The starting design is a 73-residue minibinder directed at a polymerase nucleotidyl transferase domain-containing protein from the Bacteroidota/Chlorobiota group. Its third and fourth helices lie against a target helix and the loop and strand that follow it. All structures and outcomes described here are computed predictions, and none has been measured.

Target sequence: MENKEYIKPVELIKEYLAEQGINVSGLFLFGSRARGDNNPDSDYDLMIVVDKDFQQGEKRKLVSKIYKHLIENDSVLNIDLVIKPIEYYNWESQNIGFLSYSVKKEGILV

Starting binder: DEELISLLFDLFLEKRNDFDLAKEFVKKNVGDISDEDKEDFIRVFRRAAKISPKVSPQQLAKLLLRYFRTLVQ

In silico complex, binder last:
């Protein structure tokens, strides 16, 4: 049974977004932690794919609130968050040169 | 503003973080953060510091600077 330190923070993120009425279509670990070529100091790169469109500044404010929520619930893991509306994720994941392309190829659904 | 800056700089200095760029970023941008967000940051900072025996001060500084950046316009 794997004990991964990102499991609890991921649960906190999903719970928070559900409380905000935001539908999470997918949450992916990507980057070096997903590939397994990380070092002990590496961030956890998470992409959150949501069924929601954002107005200017709204996405950044949501990311702020997620970090606040994590720390208030005792998560101090270094997580680098990327939020993508599902329509952008779907289009970008088919096109080399976009981050979502790499996430689709090597990301781990968490 | 002075309390937020003091908290971050003490953390940066305590463990020999590469603080010159981070210090300048904080000084340049703290005035653009709302009073409410400043209060939230200080509260969150103090909570993280209390529970951080699991993380190095360098990792704590990285975490809190990342959060600070999301508050900047």
């Amino acid at each position: 049974m794997e004990n991964k330190e990102y499991i609890k923070p991921v649960e906190l993120i999903k719970e928070y977004l559900a409380e905000q009425g935001i539908n999470v279509s997918g949450l992916f670990l990507f980057g070096s932690r997903a590939r397994g070529d990380n070092n002990p100091d590496s961030d956890y790169d998470l992409m959150i794919v949501v069924d929601k469109d954002f107005q200017q500044g709204e996405k950044r404010k949501l990311v702020s609130k997620i970090y606040k929520h994590l720390i208030e619930n005792d998560s101090v893991l270094n997580i680098d968050l990327v939020i993508k509306p599902i329509e952008y994720y779907n289009w970008e994941s088919q096109n080399i040169g976009f981050l979502s392309y790499s996430v689709k190829k090597e990301g781990i659904l968490v | 503003d002075e309390e937020l800056i003091s908290l971050l700089f003490d953390l940066f200095l305590e463990k020999r973080n590469d603080f010159d760029l981070a210090k300048e970023f904080v000084k340049k941008n703290v005035g653009d953060i709302s009073d409410e967000d400043k209060e939230d940051f200080i509260r969150v900072f103090r909570r993280a510091a209390k529970i951080s025996p699991k993380v190095s001060p360098q990792q704590l500084a990285k975490l809190l600077l990342r959060y600070f950046r999301t508050l900047v316009q």

The site comprises the target helix from R60 to N73, the loop from D74 to N78, the strand residues I79 and D80, and nearby D43. Each mutant is compared with the parent, the best design up to that point.

The first mutant is R43E/R47Q/V55I/Q59F. Binder R43 sits near the like charge of target K68, R47 contacts target E72 and forms a salt bridge with D74, V55 rests on target V76, and Q59 hydrogen-bonds to target D41 and N78. These replacements probably leave the binder binding far less tightly. No reliable pose emerges, so the cause is uncertain, although glutamine cannot preserve the charge pairing with D74.

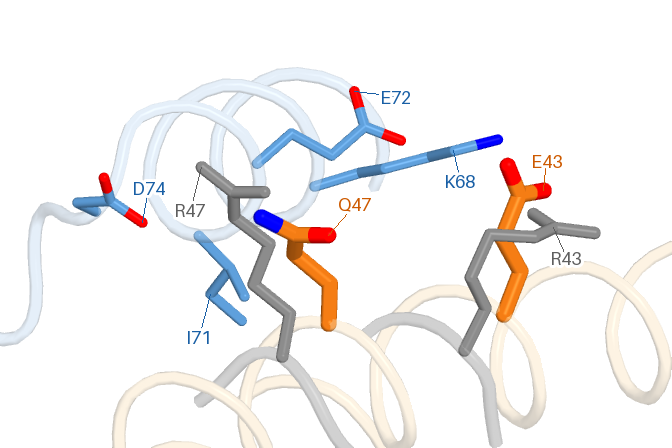
R47Q and R43E near target K68, I71, E72 and D74, with old side chains gray, new ones orange and target residues blue. Only one of the repeated predictions is pictured each time, with dashes for its possible hydrogen bonds; a bond that most other predictions lack is treated as absent in the text.

R43M/L63I/Y67E/V72L alters R43 and three positions on binder helix 4. L63 packs against target I71 and V76, Y67 lies on target S64, Y67 and K68, and V72 grazes target R60. Versus the parent, this mutant is probably a much weaker binder. Its placement is unresolved, but exchanging a well-packed aromatic ring for a short acid is a plausible liability.

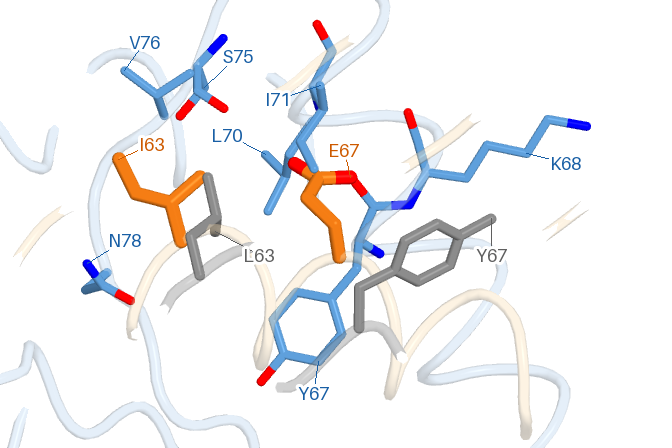
Y67E and L63I, laid onto the parent's pose, with target Y67, K68, I71, V76 and N78.

R47S/Q59D/K62Q/L71E replaces binder R47 and Q59, along with K62, which pairs with target D43, and L71, which only brushes target R60 and S64. The main finding is that it greatly weakens the predicted interaction. The complex cannot be modelled with confidence. Removing two positive charges and adding two negative ones may suit a site bearing D43 and D74 poorly.

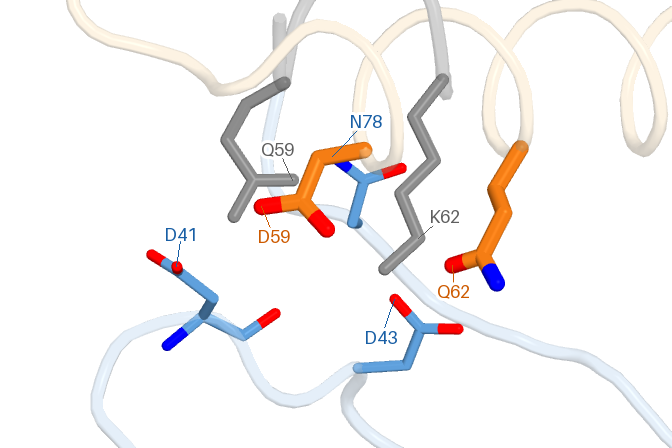
K62Q and Q59D, overlaid on the parent's pose, beside target D41, D43 and N78.

In D40E/Q73W, binder D40 starts with a salt bridge to target K68, and the terminal Q73 with a hydrogen bond to target R60. Our calculations indicate that the pair disfavors complex formation. E40 keeps the bridge and packs on K68, but also approaches the like charge of target E72. W73 makes only glancing contact with target R60 and K61, and binder R66 leaves target I79. Either the new repulsion or the lost contacts could be responsible.

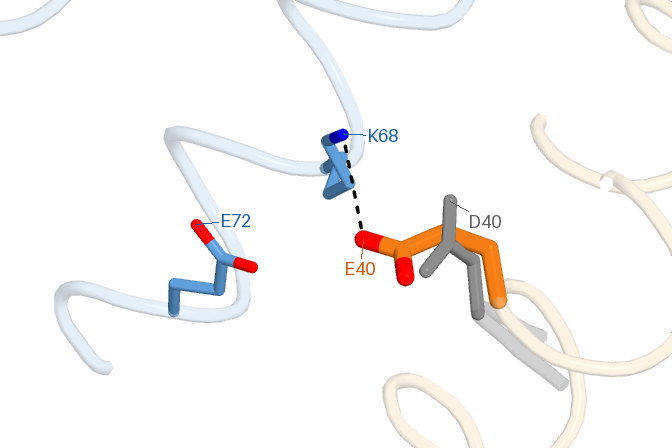
D40E with target K68 and E72.

V44W/R47N/L64V/Q73Y changes binder V44, which packs against target K68 and I71, and L64, at the fringe of I71, as well as R47 and Q73. The mutant is classified as strongly affinity-reducing in the prediction. It has no dependable pose. Tryptophan may be too bulky for the space valine fills, and asparagine lacks the reach and charge of arginine.

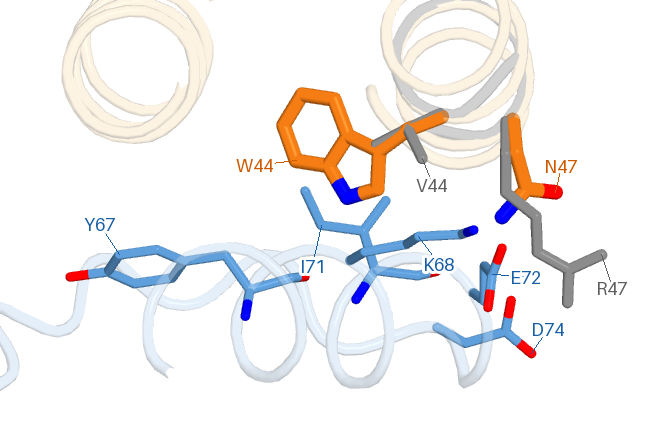
V44W and R47N, placed on the parent's pose, with target Y67, K68, I71, E72 and D74.

R43E/V44I/R47I/Q73R alters the helix 3 residues facing target K68, I71, E72 and D74, and the terminal contact with target R60. It leaves the modelled hold on the target far looser. E43 hardly reaches K68, I44 retains only I71, and R73 finds no stable partner. I47 packs on I71 and E72 but has no bond to D74, and binder I51 also loses that residue. Binder D37 gains a salt bridge to R60, but this apparently cannot offset the contacts lost.

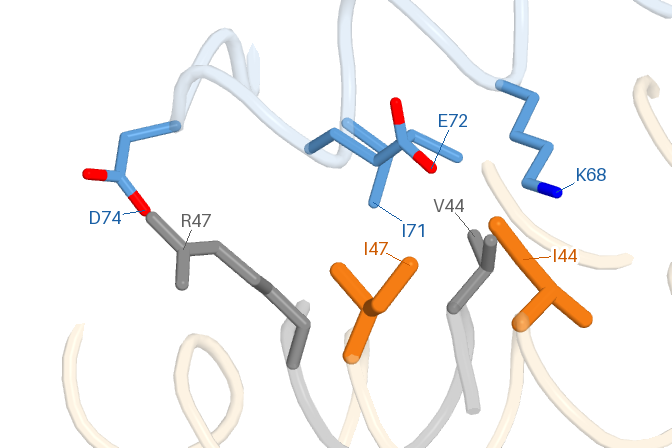
R47I and V44I against target K68, I71, E72 and D74.

R47H/K62H removes the binder's salt bridges to target D74 and D43 at these two positions. The mutant probably binds about as tightly as the parent, which is retained. H47 packs on target I71 and E72 and hydrogen-bonds to the I71 backbone and to D74. H62 only skims target N78, while binder R66 gains a salt bridge to target D80. A hydrogen bond to D74 may therefore stand in for the charge pair.

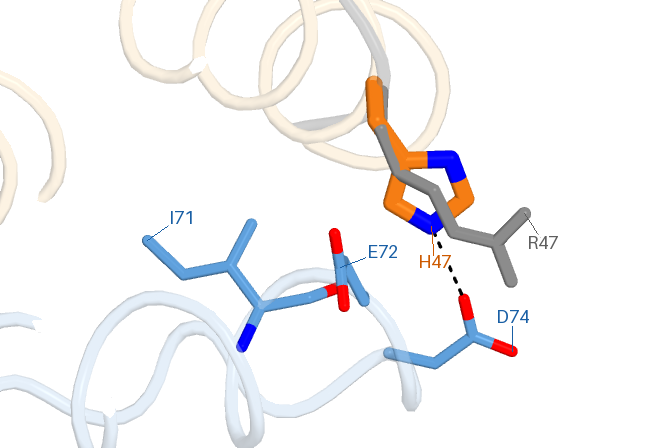
R47H with target I71, E72 and D74.

R43Q/L63V replaces the binder arginine beside target K68 and the leucine that packs on target I71 and V76 and makes a backbone hydrogen bond to N78. Versus the parent, it is probably the stronger binder, and it becomes the new parent. Q43 has no persistent contact, and V63 packs on I71, V76 and N78. Binder Q59 and L60 gain contacts with V76, although several hydrogen bonds to N78 disappear. Relief of charge repulsion and a closer fit to the loop are both plausible, and cannot be separated.

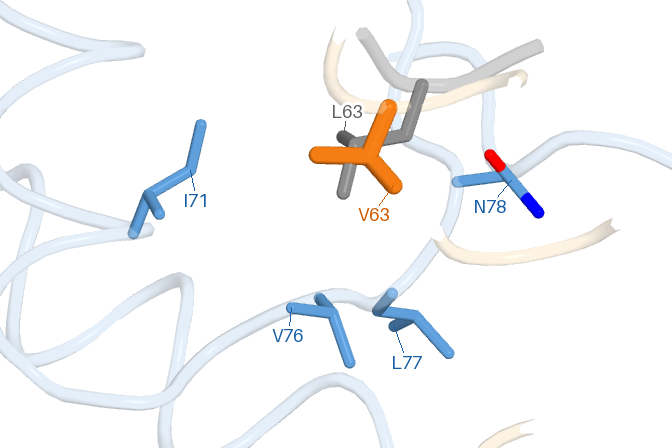
L63V with target I71, V76, L77 and N78.

In L7K/L60P, binder L7 lies on helix 1, without regular target contact, and L60 on helix 4, against target V76. The notable result is a stronger predicted interaction, and both replacements are carried forward. K7 remains out of contact, and P60 still packs on V76. Binder E36 and D40 gain salt bridges to target K65, while K62 loses its bridge to target D43. Proline is often tolerated near the start of a helix and may adjust the docking, but the local contacts do not explain the gain.

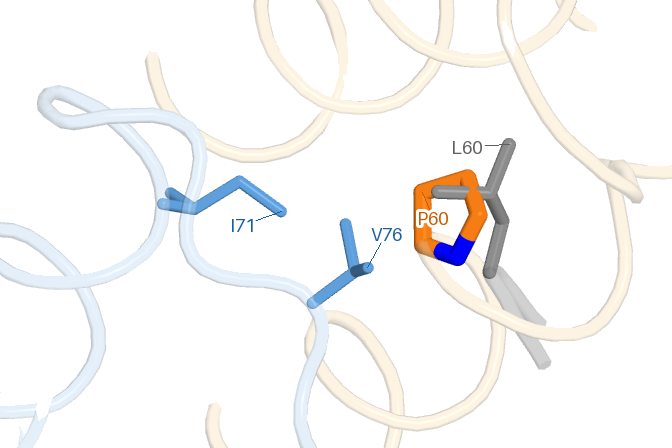
L60P beside target I71 and V76.

A48L/P60N/R66L/L71M changes binder A48 and L71, which lightly touch target I71 and S64 respectively, P60 on target V76, and R66. In this parent, R66 bridges target D43 and D80, hydrogen-bonds to N78 and packs on Y67 and I79. Our calculations indicate that the set disfavors complex formation. L48 packs on I71 and M71 makes a backbone hydrogen bond to target R60, but N60 nearly loses V76. L66 keeps only packing on Y67 and N78, so the two missing salt bridges are a likely cost.

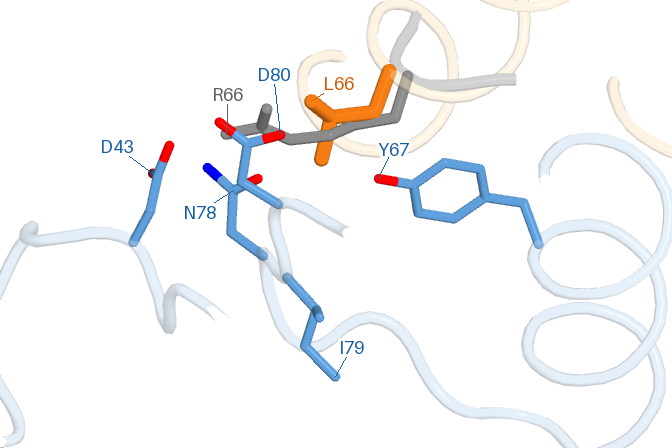
R66L among target D43, Y67, N78, I79 and D80.

R66E/Y67L replaces the same binder arginine and the neighboring tyrosine, which lies on target S64 and Y67. Its predicted classification is strongly affinity-reducing. No convincing pose is obtained. In the parent's arrangement, glutamate would face the target acids D43 and D80, and leucine would offer less flat surface than the ring.

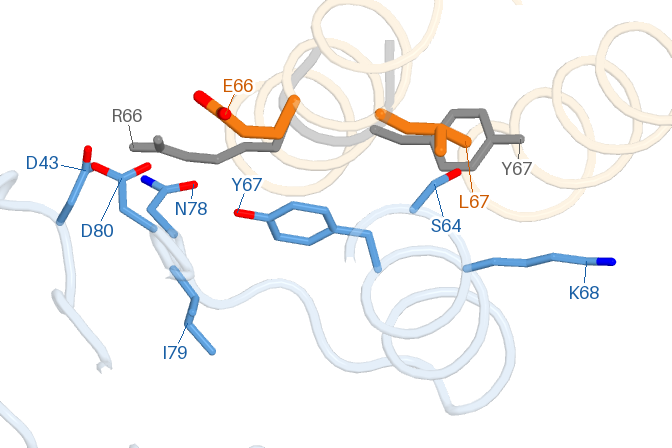
R66E and Y67L with target D43, S64, Y67, N78 and D80.

Q43L/I51V/Q59I/R66V alters binder Q43, which in this parent hydrogen-bonds to target K68, I51 on target I71, D74 and V76, Q59 on V76, and R66. The expected hold on the target is far looser. The binder has no settled position, so individual effects are unknown, but valine at 66 could neither reach nor complement the two aspartates.

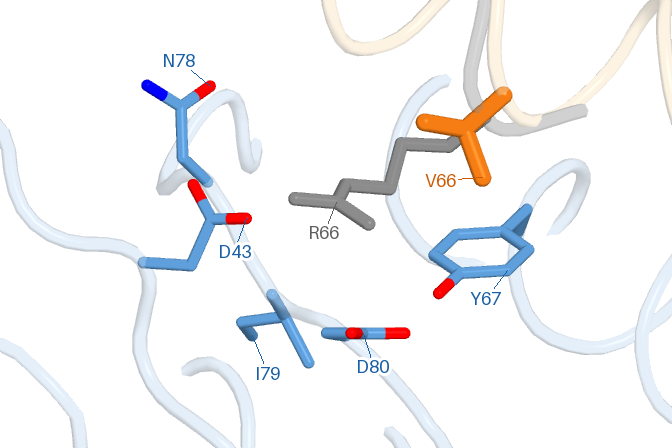
R66V near target D43, Y67, N78, I79 and D80.

P60S/K62R/R66M/Y67M changes four binder helix 4 residues: P60 on target V76, K62 on target N78, R66 at the two aspartates, and Y67 on target S64 and Y67. The mutant probably binds much less tightly. R62 keeps N78, but S60 only grazes I71 and V76, and both methionines touch just target Y67. Binder T70 also loses its side-chain hydrogen bond and packing with S64. Methionine seems to supply length without the charge or ring that these positions use.

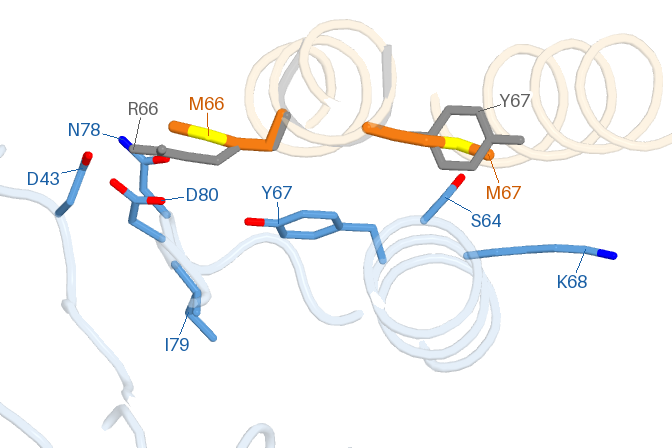
R66M and Y67M with target D43, S64, Y67, N78 and D80.

A48E/R66H replaces the small binder residue at the edge of target I71 and the arginine paired with target D43 and D80. Versus the parent, it is probably a far weaker binder. The model gives no trustworthy pose. Histidine is shorter than arginine and mostly neutral, and E48 would put a charge beside a hydrophobic side chain, so either could contribute.

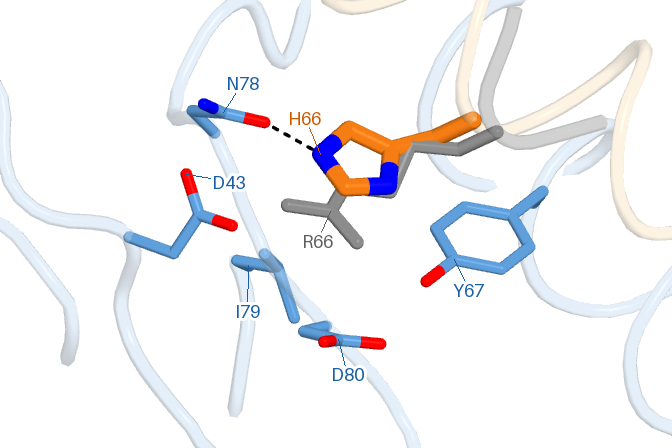
R66H with target D43, Y67, N78, I79 and D80.

D40N/R47L/K62R/Y67K alters binder D40, now paired with target K65, R47, paired with target D74, K62 on target N78, and Y67 on the target helix. The key point is that it sharply weakens the predicted interaction. The binding mode is undefined, but the set removes two salt bridges and an aromatic contact, and may bring a lysine close to target K68.

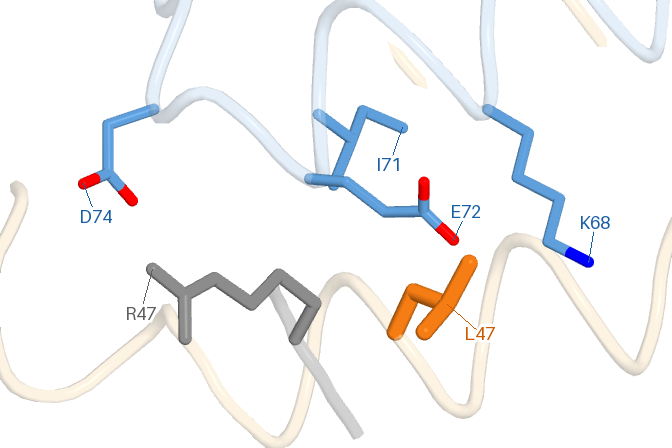
R47L with target K68, I71, E72 and D74.

In I51L/S52Q/K62R/T70S, binder I51 packs on target I71, D74 and V76, S52 has no lasting contact, and K62 rests on target N78. Binder T70 packs on target V63, S64 and Y67 and hydrogen-bonds to S64. Our calculations indicate that this set favors complex formation, and it is adopted. L51 keeps D74 and V76, Q52 brushes V76, and binder K54 now packs there too. R62 makes no regular contact, while S70 keeps the hydrogen bond to S64 and adds a backbone one. Fuller coverage of V76 or closer seating on S64 may account for the gain.

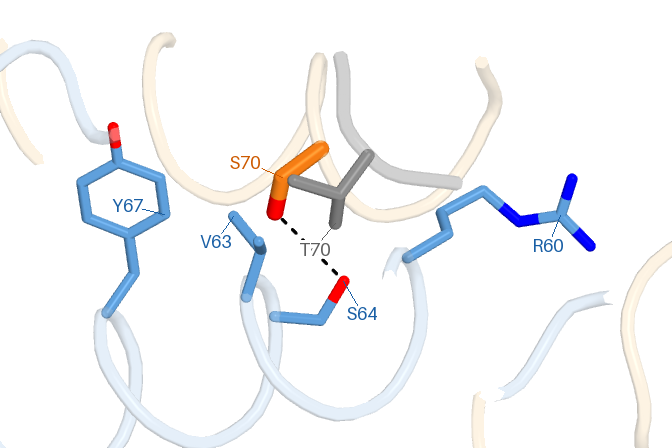
T70S with target R60, V63, S64 and Y67.

This mutant is the best design overall and is predicted to bind far better than the start, with a confidently modelled interface. It carries L7K/R43Q/I51L/S52Q/L60P/K62R/L63V/T70S.

Final binder: DEELISKLFDLFLEKRNDFDLAKEFVKKNVGDISDEDKEDFIQVFRRAAKLQPKVSPQQPARVLLRYFRSLVQ

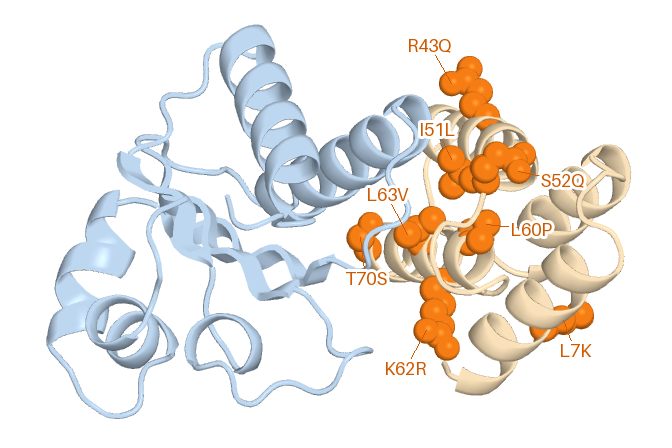
The final complex, with the target pale blue, the binder pale orange and side chains that differ from the start as orange spheres.

The predictions favor a compact hydrophobic center on target I71 and V76, supplied by binder V44, L51 and V63, with K54 and Q59 also covering V76. Around it, they favor arginine at binder position 66 for target D43 and D80, tyrosine at 67 against the target helix, and arginine at 47 for target D74, where histidine also appears tolerated. A small hydroxyl residue at 70 suits target S64, and acids at 36, 37 and 40 complement target K61 and K65. Neutral glutamine at 43 fits beside target K68, while position 62 appears permissive.

The changes to avoid are loss of the charge at 66, the ring at 67 or the polar link from 47 to D74, and possibly a bulky residue at 44 or a longer acid at 40. Because every mutant combines several replacements, these preferences are inferred from patterns, and none is established for a single position.